# Fitting a helical minibinder to a Gordonia AbiEii/AbiGii family protein

A surface that mixes hydrophobic and charged side chains poses a double problem: a binder must cover the oily groups without leaving buried charges unpaired. The target here, a Gordonia nucleotidyl transferase of the AbiEii/AbiGii toxin family, presents such a surface across its helices and loops. All structures and binding effects below are computed predictions, not measurements.

Target sequence: MAYASEEAFRAGLKARLSAEARTSRFSRDELAQTVTLQLFLARLFRSPDADQWILTGGTALQFRAPTQARPTADADLATRLDAEHMQHSLRQAAHPGPGDFGEFDITITATRSPGLFAGRIRYNIAGQRFSDATLDLATHREMLLPPNQCELH

Starting binder, 89 residues: MSEEFKKQLKRVKDYLEEFDKESKKMTLGEAVILASVIFFMYLRLVEIAYEEKDEESEKVLKELYNEILEASEDKDRFGILFDLFFEKH

Predicted complex (target, then binder):
């Protein structure tokens, strides 16, 4: 499976998922979302901040009720990092390591609940969107201090 | 066990053998693709066993699940992939 180029990697991945979709109850697009999510998580849990993250929820439910399993379209993540450092940590996982391909575009949006965020990761290979997935993010809520000096740049 | 289940089981075992032999030479992207395919094929096996209500197939699946978990030799490299797909119960 050594790929000579980013284009070859994209083509090989698409071909393999199309073949697997022929025997799966999941569509090719659902399989692509799962692979997209799993690659991002693999990059995150190999990153310098891996020990600040815990994967919760999602995948265990697939095994407890396998006939009701859904493709993994989102992941529930918890972190000890505050919101600013959480965003930095996630963006570290956006880039491929040596010999790997594809880049993530990441959008993070606050929710109504303090310390809870919604993330969307978008995987691009050879300059083309391959698929996307979502993250449900629970961060360590930072103790807010009164504003003192807000004039600094 | 049905012929469909046996055929799919062989596919999973062949892929696990490839992963076990080649994982240290794979890039992360290559390993994710292979692990994801193994996971999808495993889900198909579970589906077949459930539809056929075959107790022997269910026992084989439990044994295979443990084999999949053991196939990861290096959690710092690729073991996390199987933890993300498969959990020890």
């Amino acid at each position: 499976m050594a790929y000579a180029s980013e284009e070859a990697f994209r083509a090989g991945l698409k071909a393999r998922l199309s073949a697997e979709a022929r025997t799966s109850r999941f569509s090719r697009d659902e399989l692509a979302q799962t692979v997209t999510l799993q690659l991002f998580l693999a990059r995150l849990f190999r990153s310098p901040d891996a020990d600040q993250w815990i994967l919760t929820g999602g995948t265990a439910l697939q095994f407890r009720a396998p006939t009701q399993a859904r493709p993994t379209a989102d992941a529930d993540l918890a972190t000890r990092l505050d919101a600013e450092h959480m965003q930095h940590s996630l963006r570290q996982a956006a880039h491929p390591g040596p010999g790997d391909f594809g880049e993530f575009d990441i959008t993070i949006t606050a929710t109504r609940s303090p310390g809870l965020f919604a993330g969307r990761i978008r995987y691009n290979i050879a300059g083309q969107r391959f698929s996307d997935a979502t993250l449900d993010l629970a961060t360590h809520r930072e103790m807010l201090l009164p504003p003192n000096q807000c004039e600094l740049h | 066990m049905s012929e469909e289940f046996k055929k799919q089981l062989k596919r999973v075992k062949d892929y696990l053998e490839e992963f076990d032999k080649e994982s240290k030479k794979m890039t992360l992207g290559e390993a994710v693709i292979l692990a994801s395919v193994i996971f999808f094929m495993y889900l198909r096996l579970v589906e077949i066993a459930y539809e056929e209500k075959d107790e022997e197939s269910e026992k084989v699946l439990k044994e295979l699940y443990n084999e999949i978990l053991e196939a990861s030799e290096d959690k710092d490299r690729f073991g996390i992939l199987f933890d993300l797909f498969f959990e020890k119960h």

The binder's second helix runs along the site, flanked by contacts from its first and fourth helices. Each variant makes one mutation in the baseline, the best binder so far.

## Serine in place of Met41

Met41, on the second helix, only grazes target Glu20. Bearing serine, the binder is predicted to bind more strongly, and it becomes the baseline. Serine also makes little contact, but binder Tyr15 gains a hydrogen bond to target Glu20, binder Glu18 a salt bridge to target Arg16, and binder Phe40 contact with target Leu17. The smaller side chain may let these neighbours settle.

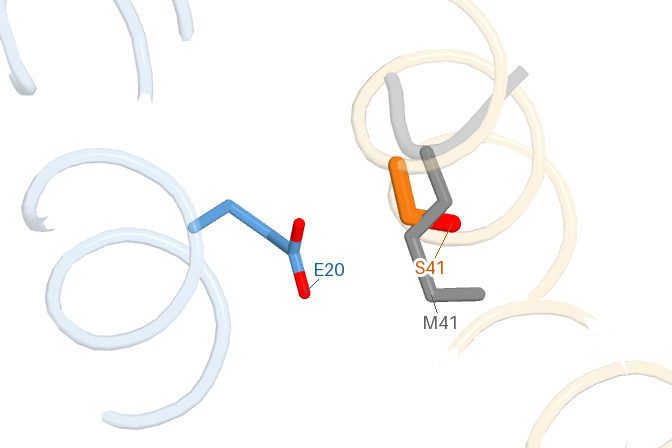
Serine (orange) in place of Met41 (gray), with target Glu20 (blue). These views use one predicted model apiece and draw its polar contacts as dashes; the text counts only contacts that most of the models share.

## Glutamine in place of Glu18

Glu18, on the first helix, pairs with target Arg16. The predicted effect of glutamine on affinity is detrimental, so glutamate stays. The neutral amide finds no steady partner, and binder Phe40 slips from target Leu17 and Glu20. Lost charge pairing may contribute, though the contacts do not establish the cause.

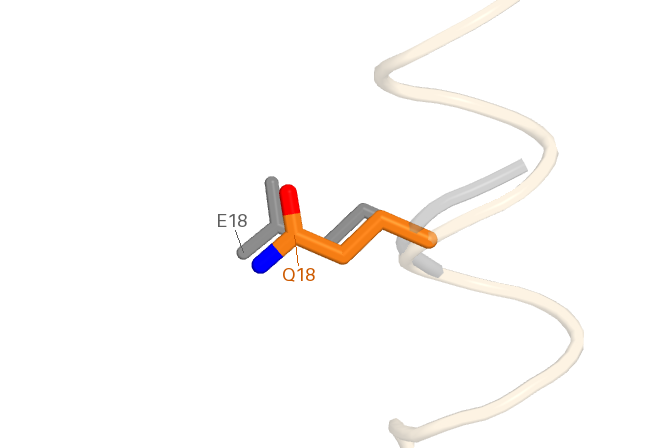
Glutamine in place of Glu18, with the old binder overlaid on the new pose.

## Leucine in place of Phe40

Phe40, midway along the second helix, nestles among target Leu17, Glu20, Leu31, Thr34 and Val35. Per the model, leucine probably lowers affinity sharply, and it is dropped. Leucine reaches only target Leu31 and Pro71, apparently unable to fill a hollow that suits the broad aromatic ring.

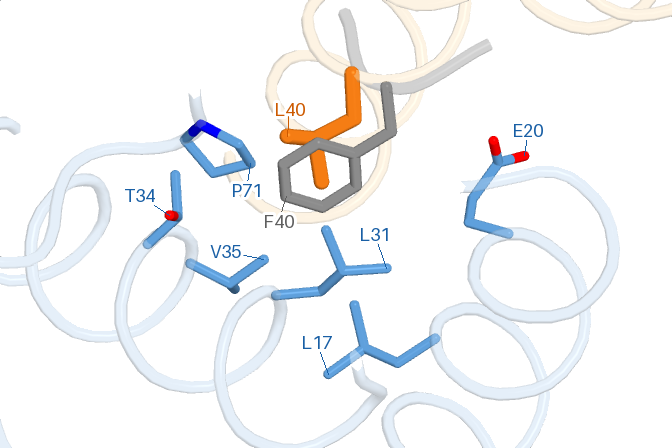
Leucine in place of Phe40, with target Leu17, Glu20, Leu31, Thr34, Val35 and Pro71.

## Glycine in place of Glu87

Glu87, in the binder's tail, forms a salt bridge with target Arg64. Grafting glycine onto the baseline leaves its predicted grip about the same, so glutamate remains. Glycine merely brushes target Ala60. The bridge seems to add little, as is common where water competes for charges.

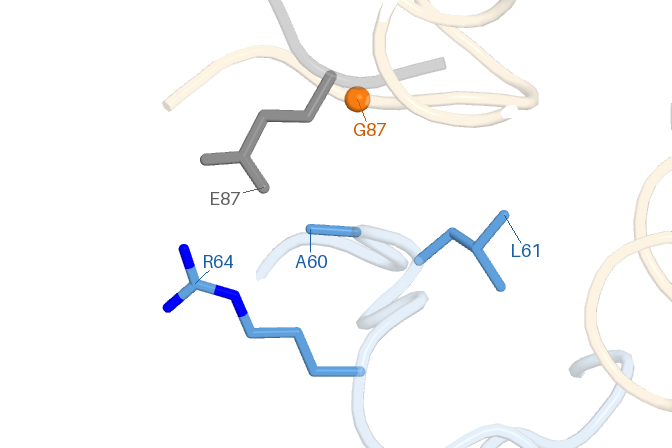
Glycine in place of Glu87, with target Ala60, Leu61 and Arg64.

## Arginine in place of Phe86

Phe86, on the fourth helix, rests against target Phe63. The arginine variant's computed binding is far weaker than that of the baseline, which stands. Arginine scarcely reaches target Ala60, and the distant bridge to target Arg16 disappears. Trading an aromatic contact for an unpaired charge may unsettle the whole pose.

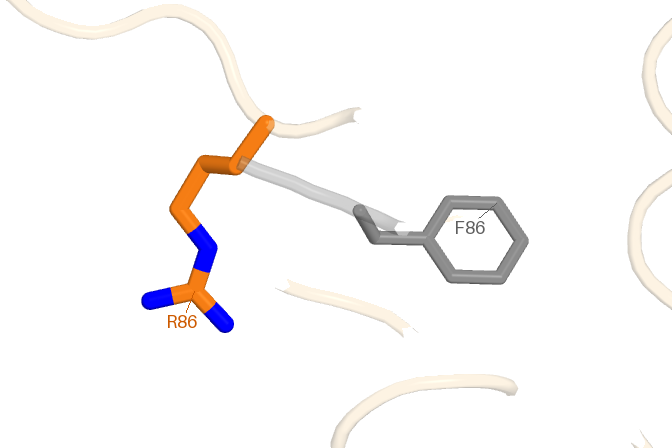
Arginine in place of Phe86, with the old binder overlaid on the new pose.

## Arginine in place of Ser41

Ser41 lies just within reach of target Glu20. With arginine, the binder is predicted to bind more weakly than the baseline, so serine stays. Arginine forms a salt bridge with target Glu20 and a hydrogen bond with target Thr23, but binder Arg11, Tyr15 and Glu18 lose their polar links. The long newcomer seems to displace more than it supplies.

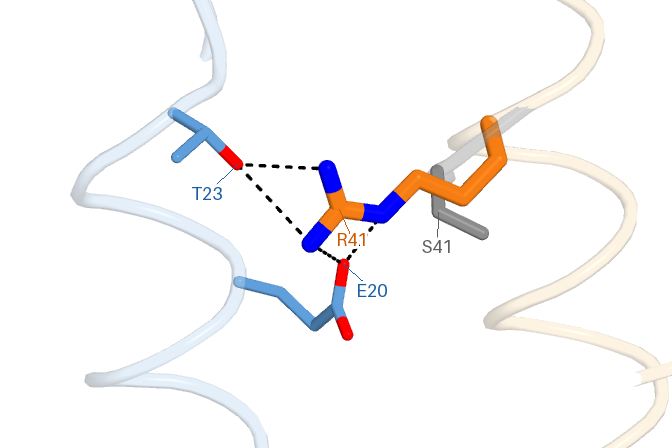
Arginine in place of Ser41, with target Glu20 and Thr23.

## Glutamate in place of Gly29

Gly29, early in the second helix, hydrogen-bonds through its backbone to target Asp100. Carrying glutamate, the binder has about the same predicted binding strength, and glycine is kept. Glutamate adds packing and hydrogen bonds to target Tyr123 and the backbone of target Phe101 and Gly102. Repulsion from target Asp100 may cancel these gains.

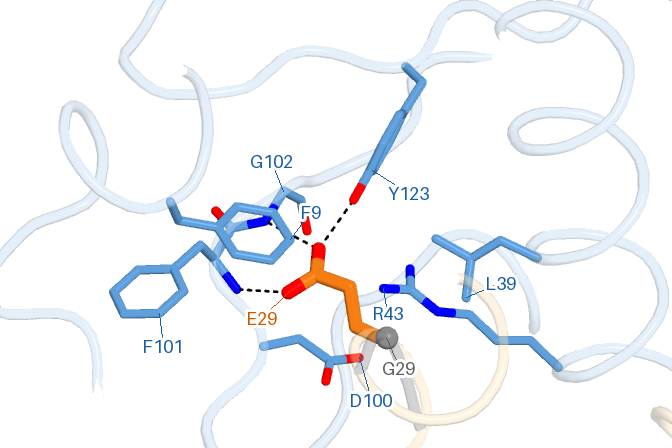
Glutamate in place of Gly29, with target residues including Asp100, Phe101, Gly102 and Tyr123.

## Aspartate in place of Glu87

Glu87 pairs with target Arg64, and aspartate holds the same charge on a shorter arm. No appreciable effect on affinity is expected, and the baseline stands. Aspartate loses the bridge and skims target Ala60 and Gln62, again suggesting a dispensable pairing.

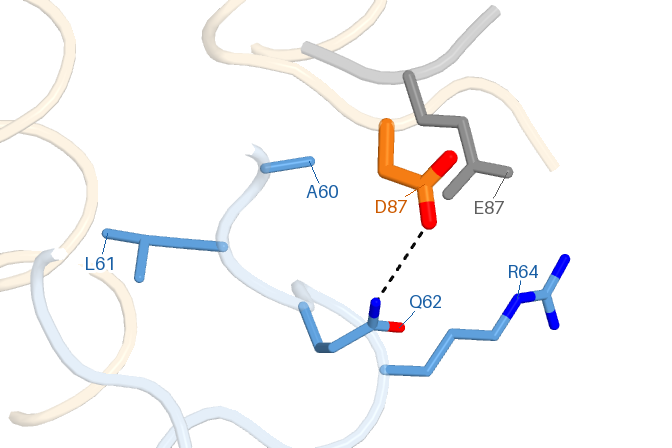
Aspartate in place of Glu87, with target Ala60, Leu61, Gln62 and Arg64.

## Phenylalanine in place of Val37

Val37, on the second helix, lies against target Arg16 and Glu20. The model suggests that phenylalanine lowers affinity, so valine remains. The ring keeps both contacts and reaches target Leu17, which binder Phe40 loses. Its bulk may crowd neighbouring side chains.

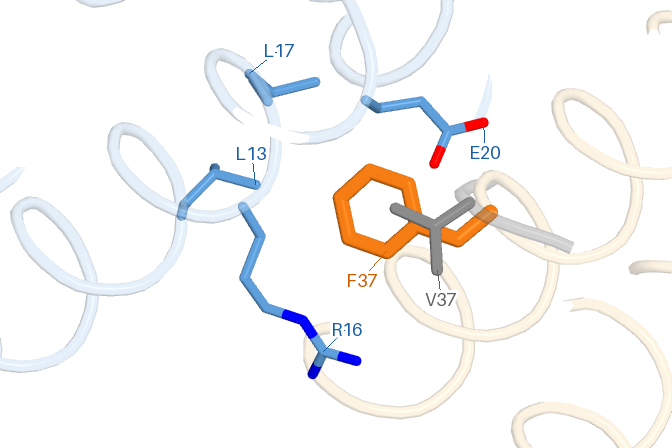
Phenylalanine in place of Val37, with target Leu13, Arg16, Leu17 and Glu20.

## Phenylalanine in place of Leu43

Leu43, on the second helix, touches target Phe63. Introducing phenylalanine leaves the modelled grip essentially unchanged, and it is not adopted. The ring meets target Phe26, Leu61, Phe63, Pro66 and Ala69, while binder Phe40 loses target Glu20. Broader contact evidently need not mean a better fit.

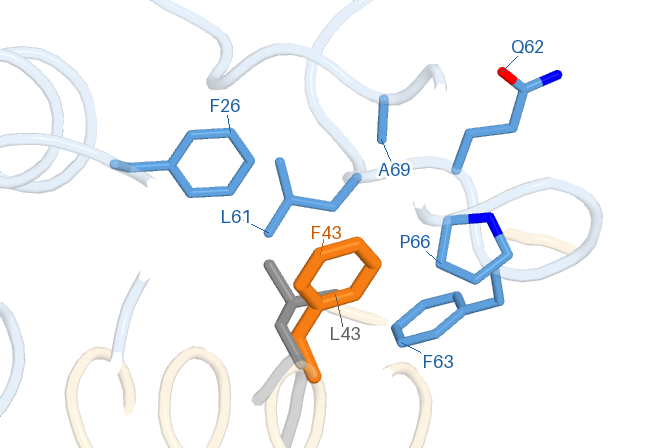
Phenylalanine in place of Leu43, with target residues including Phe26, Leu61, Phe63 and Pro66.

## Glutamine in place of Leu43

The same leucine, against target Phe63, now gives way to a polar amide. This variant's predicted binding is stronger, and it becomes the baseline. Glutamine leans on target Leu61, binder Val46 gains target Phe63, and binder Glu47 and Tyr50 gain target Pro66. The helix may seat better, but phenylalanine brings some of the same gains, so the explanation is incomplete.

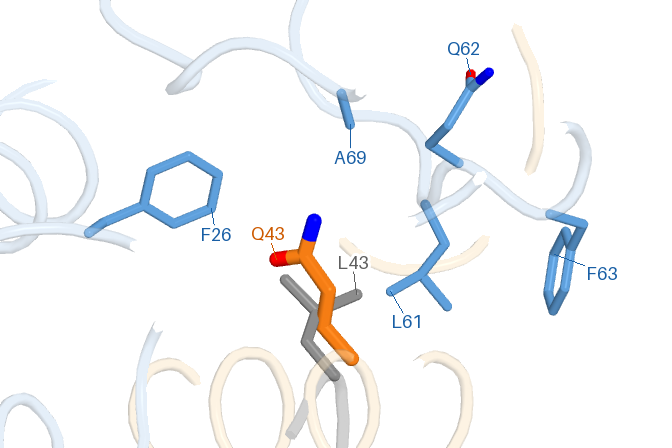
Glutamine in place of Leu43, with target Phe26, Leu61, Gln62, Phe63 and Ala69.

## Phenylalanine in place of Ile80

Ile80, on the fourth helix, touches target Arg46. With phenylalanine, the binder is computed to bind more strongly than the baseline, and the mutation is carried forward. The ring keeps that contact and adds target Ala42 and Phe45. With no contacts changing elsewhere, better coverage of this hydrophobic patch is the likely reason.

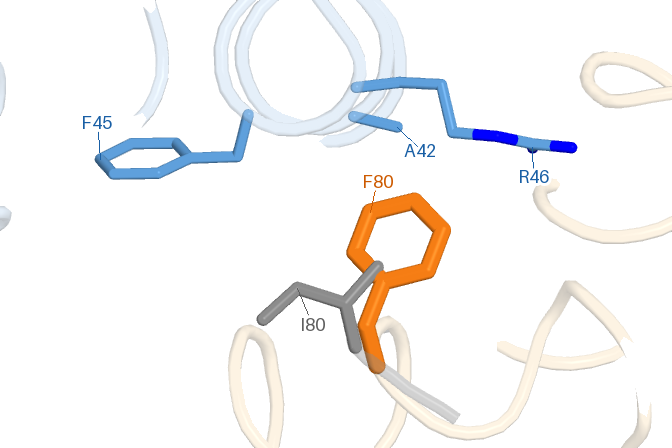
Phenylalanine in place of Ile80, with target Ala42, Phe45 and Arg46.

## Glutamine in place of Phe39

Phe39, on the second helix, lightly brushes target Gln38 and Thr59. Bearing glutamine, the binder is expected to bind about as strongly, so phenylalanine stays. The amide hydrogen-bonds to target Gln38 and the backbone of target Thr59, perhaps only repaying the cost of shedding water.

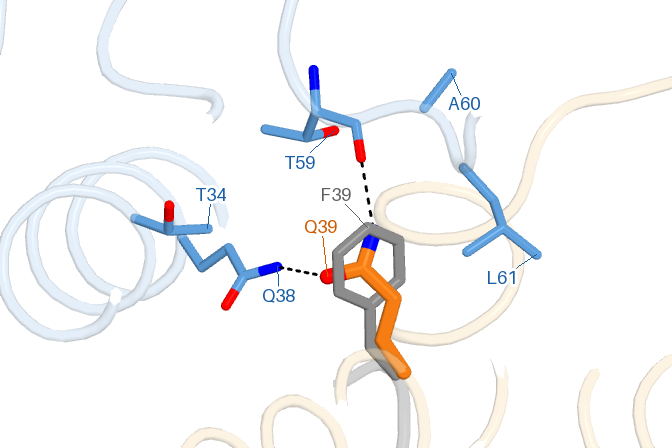
Glutamine in place of Phe39, with target residues including Gln38, Thr59 and Leu61.

## Isoleucine in place of Val37

Val37 contacts target Arg16 and Glu20. Isoleucine's predicted effect on affinity is negligible, and valine is retained. Isoleucine keeps both partners, so one extra carbon seems tolerable where a ring is not. Binder Phe40 again loses target Leu17, so that loss alone cannot explain the ring's penalty.

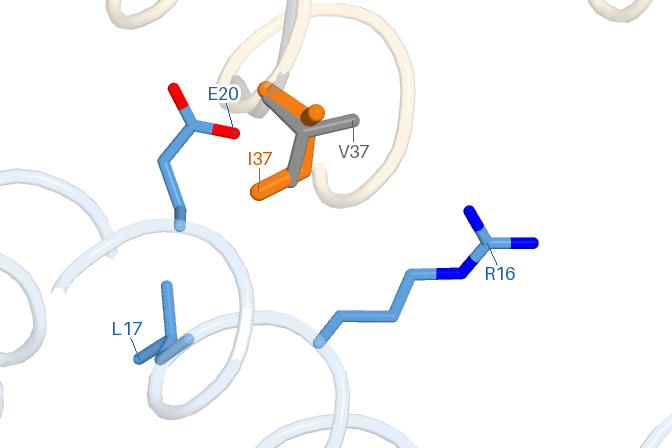
Isoleucine in place of Val37, with target Arg16, Leu17 and Glu20.

## Leucine in place of Val46

Val46, late in the second helix, sits against target Pro66. Per the model, leucine probably does not alter affinity, and the baseline holds. Leucine adds target Leu61 and Phe63, possibly offset by packing lost elsewhere at target Leu17 and Thr23.

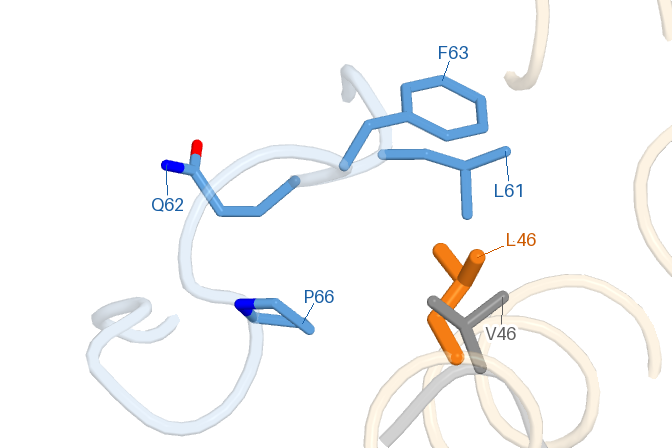
Leucine in place of Val46, with target Leu61, Gln62, Phe63 and Pro66.

## Valine in place of Ser41

Ser41 makes glancing contact with target Glu20. Putting valine there leaves the predicted grip much the same, and serine stays. Valine's contact is equally slight. Alongside methionine and arginine, this suggests that small size matters more here than a hydroxyl group.

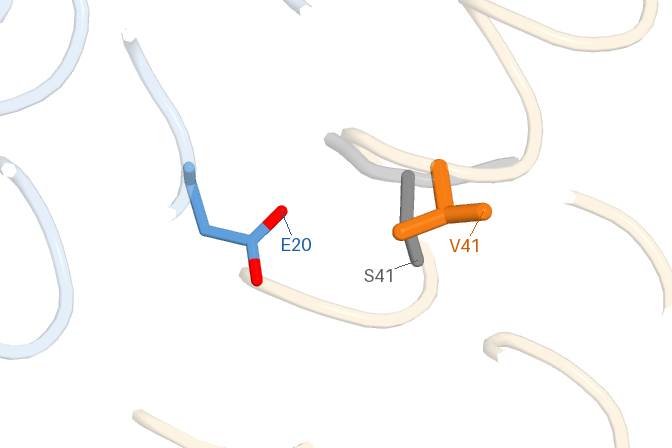
Valine in place of Ser41, with target Glu20.

## Asparagine in place of Glu18

Glu18 forms its salt bridge with target Arg16. The asparagine variant's computed binding is on par with that of the baseline, which is kept. Like glutamine, asparagine has no steady partner, so the bridge appears inessential in this baseline. The contacts do not explain why the two amides fare differently.

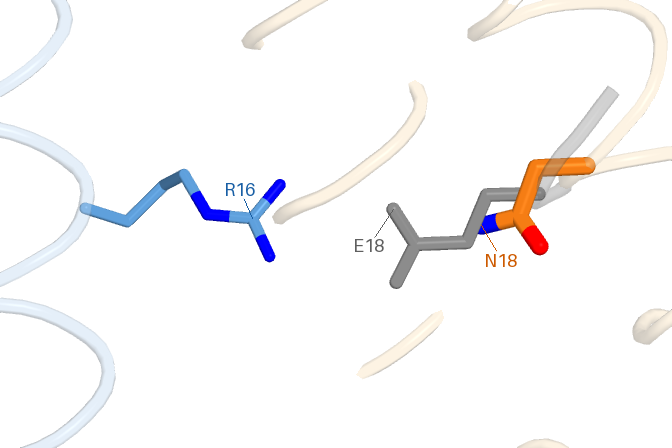
Asparagine in place of Glu18, with target Arg16.

## The resulting binder

The best design has serine in place of Met41, glutamine in place of Leu43 and phenylalanine in place of Ile80. It is predicted to bind far better than the starting binder, and its interface is modelled with confidence.

Final sequence: MSEEFKKQLKRVKDYLEEFDKESKKMTLGEAVILASVIFFSYQRLVEIAYEEKDEESEKVLKELYNEILEASEDKDRFGFLFDLFFEKH

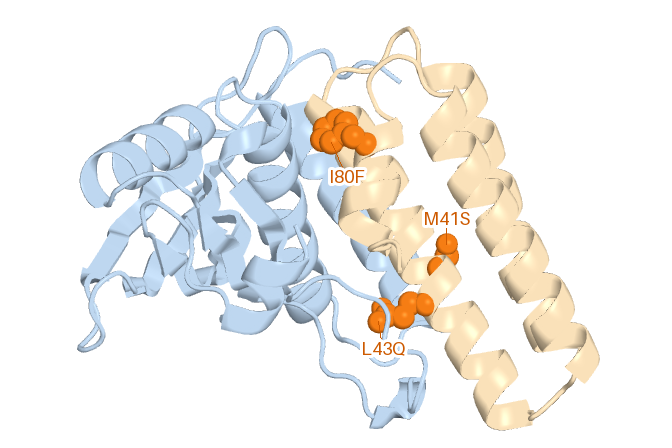
The final complex, with the target pale blue, the binder pale orange and the mutated side chains as orange spheres.

## What this target wants

The predictions favor aromatic rings at three binder positions: Phe40 among target Leu17, Leu31 and Val35, Phe80 over target Ala42 and Phe45, and Phe86. The case for the last rests on arginine alone, and its early contact with target Phe63 is not evident in the final model. Binder Leu28, Val32, Ile33, Leu84 and Phe85 supply further packing, untested by mutation.

Near target Arg16 and Glu20, the predictions favor a small residue at binder position 41 and a modest aliphatic one at 37, apparently leaving room for the contacts of their neighbours. At binder position 43, they prefer glutamine to leucine or phenylalanine.

They disfavor bulk at binder positions 37 and 41, a smaller side chain at 40, arginine at 86 and glutamine at 18. Extra hydrogen bonds or salt bridges alone promise no gain in predicted affinity, so each new contact should be weighed against those it disturbs.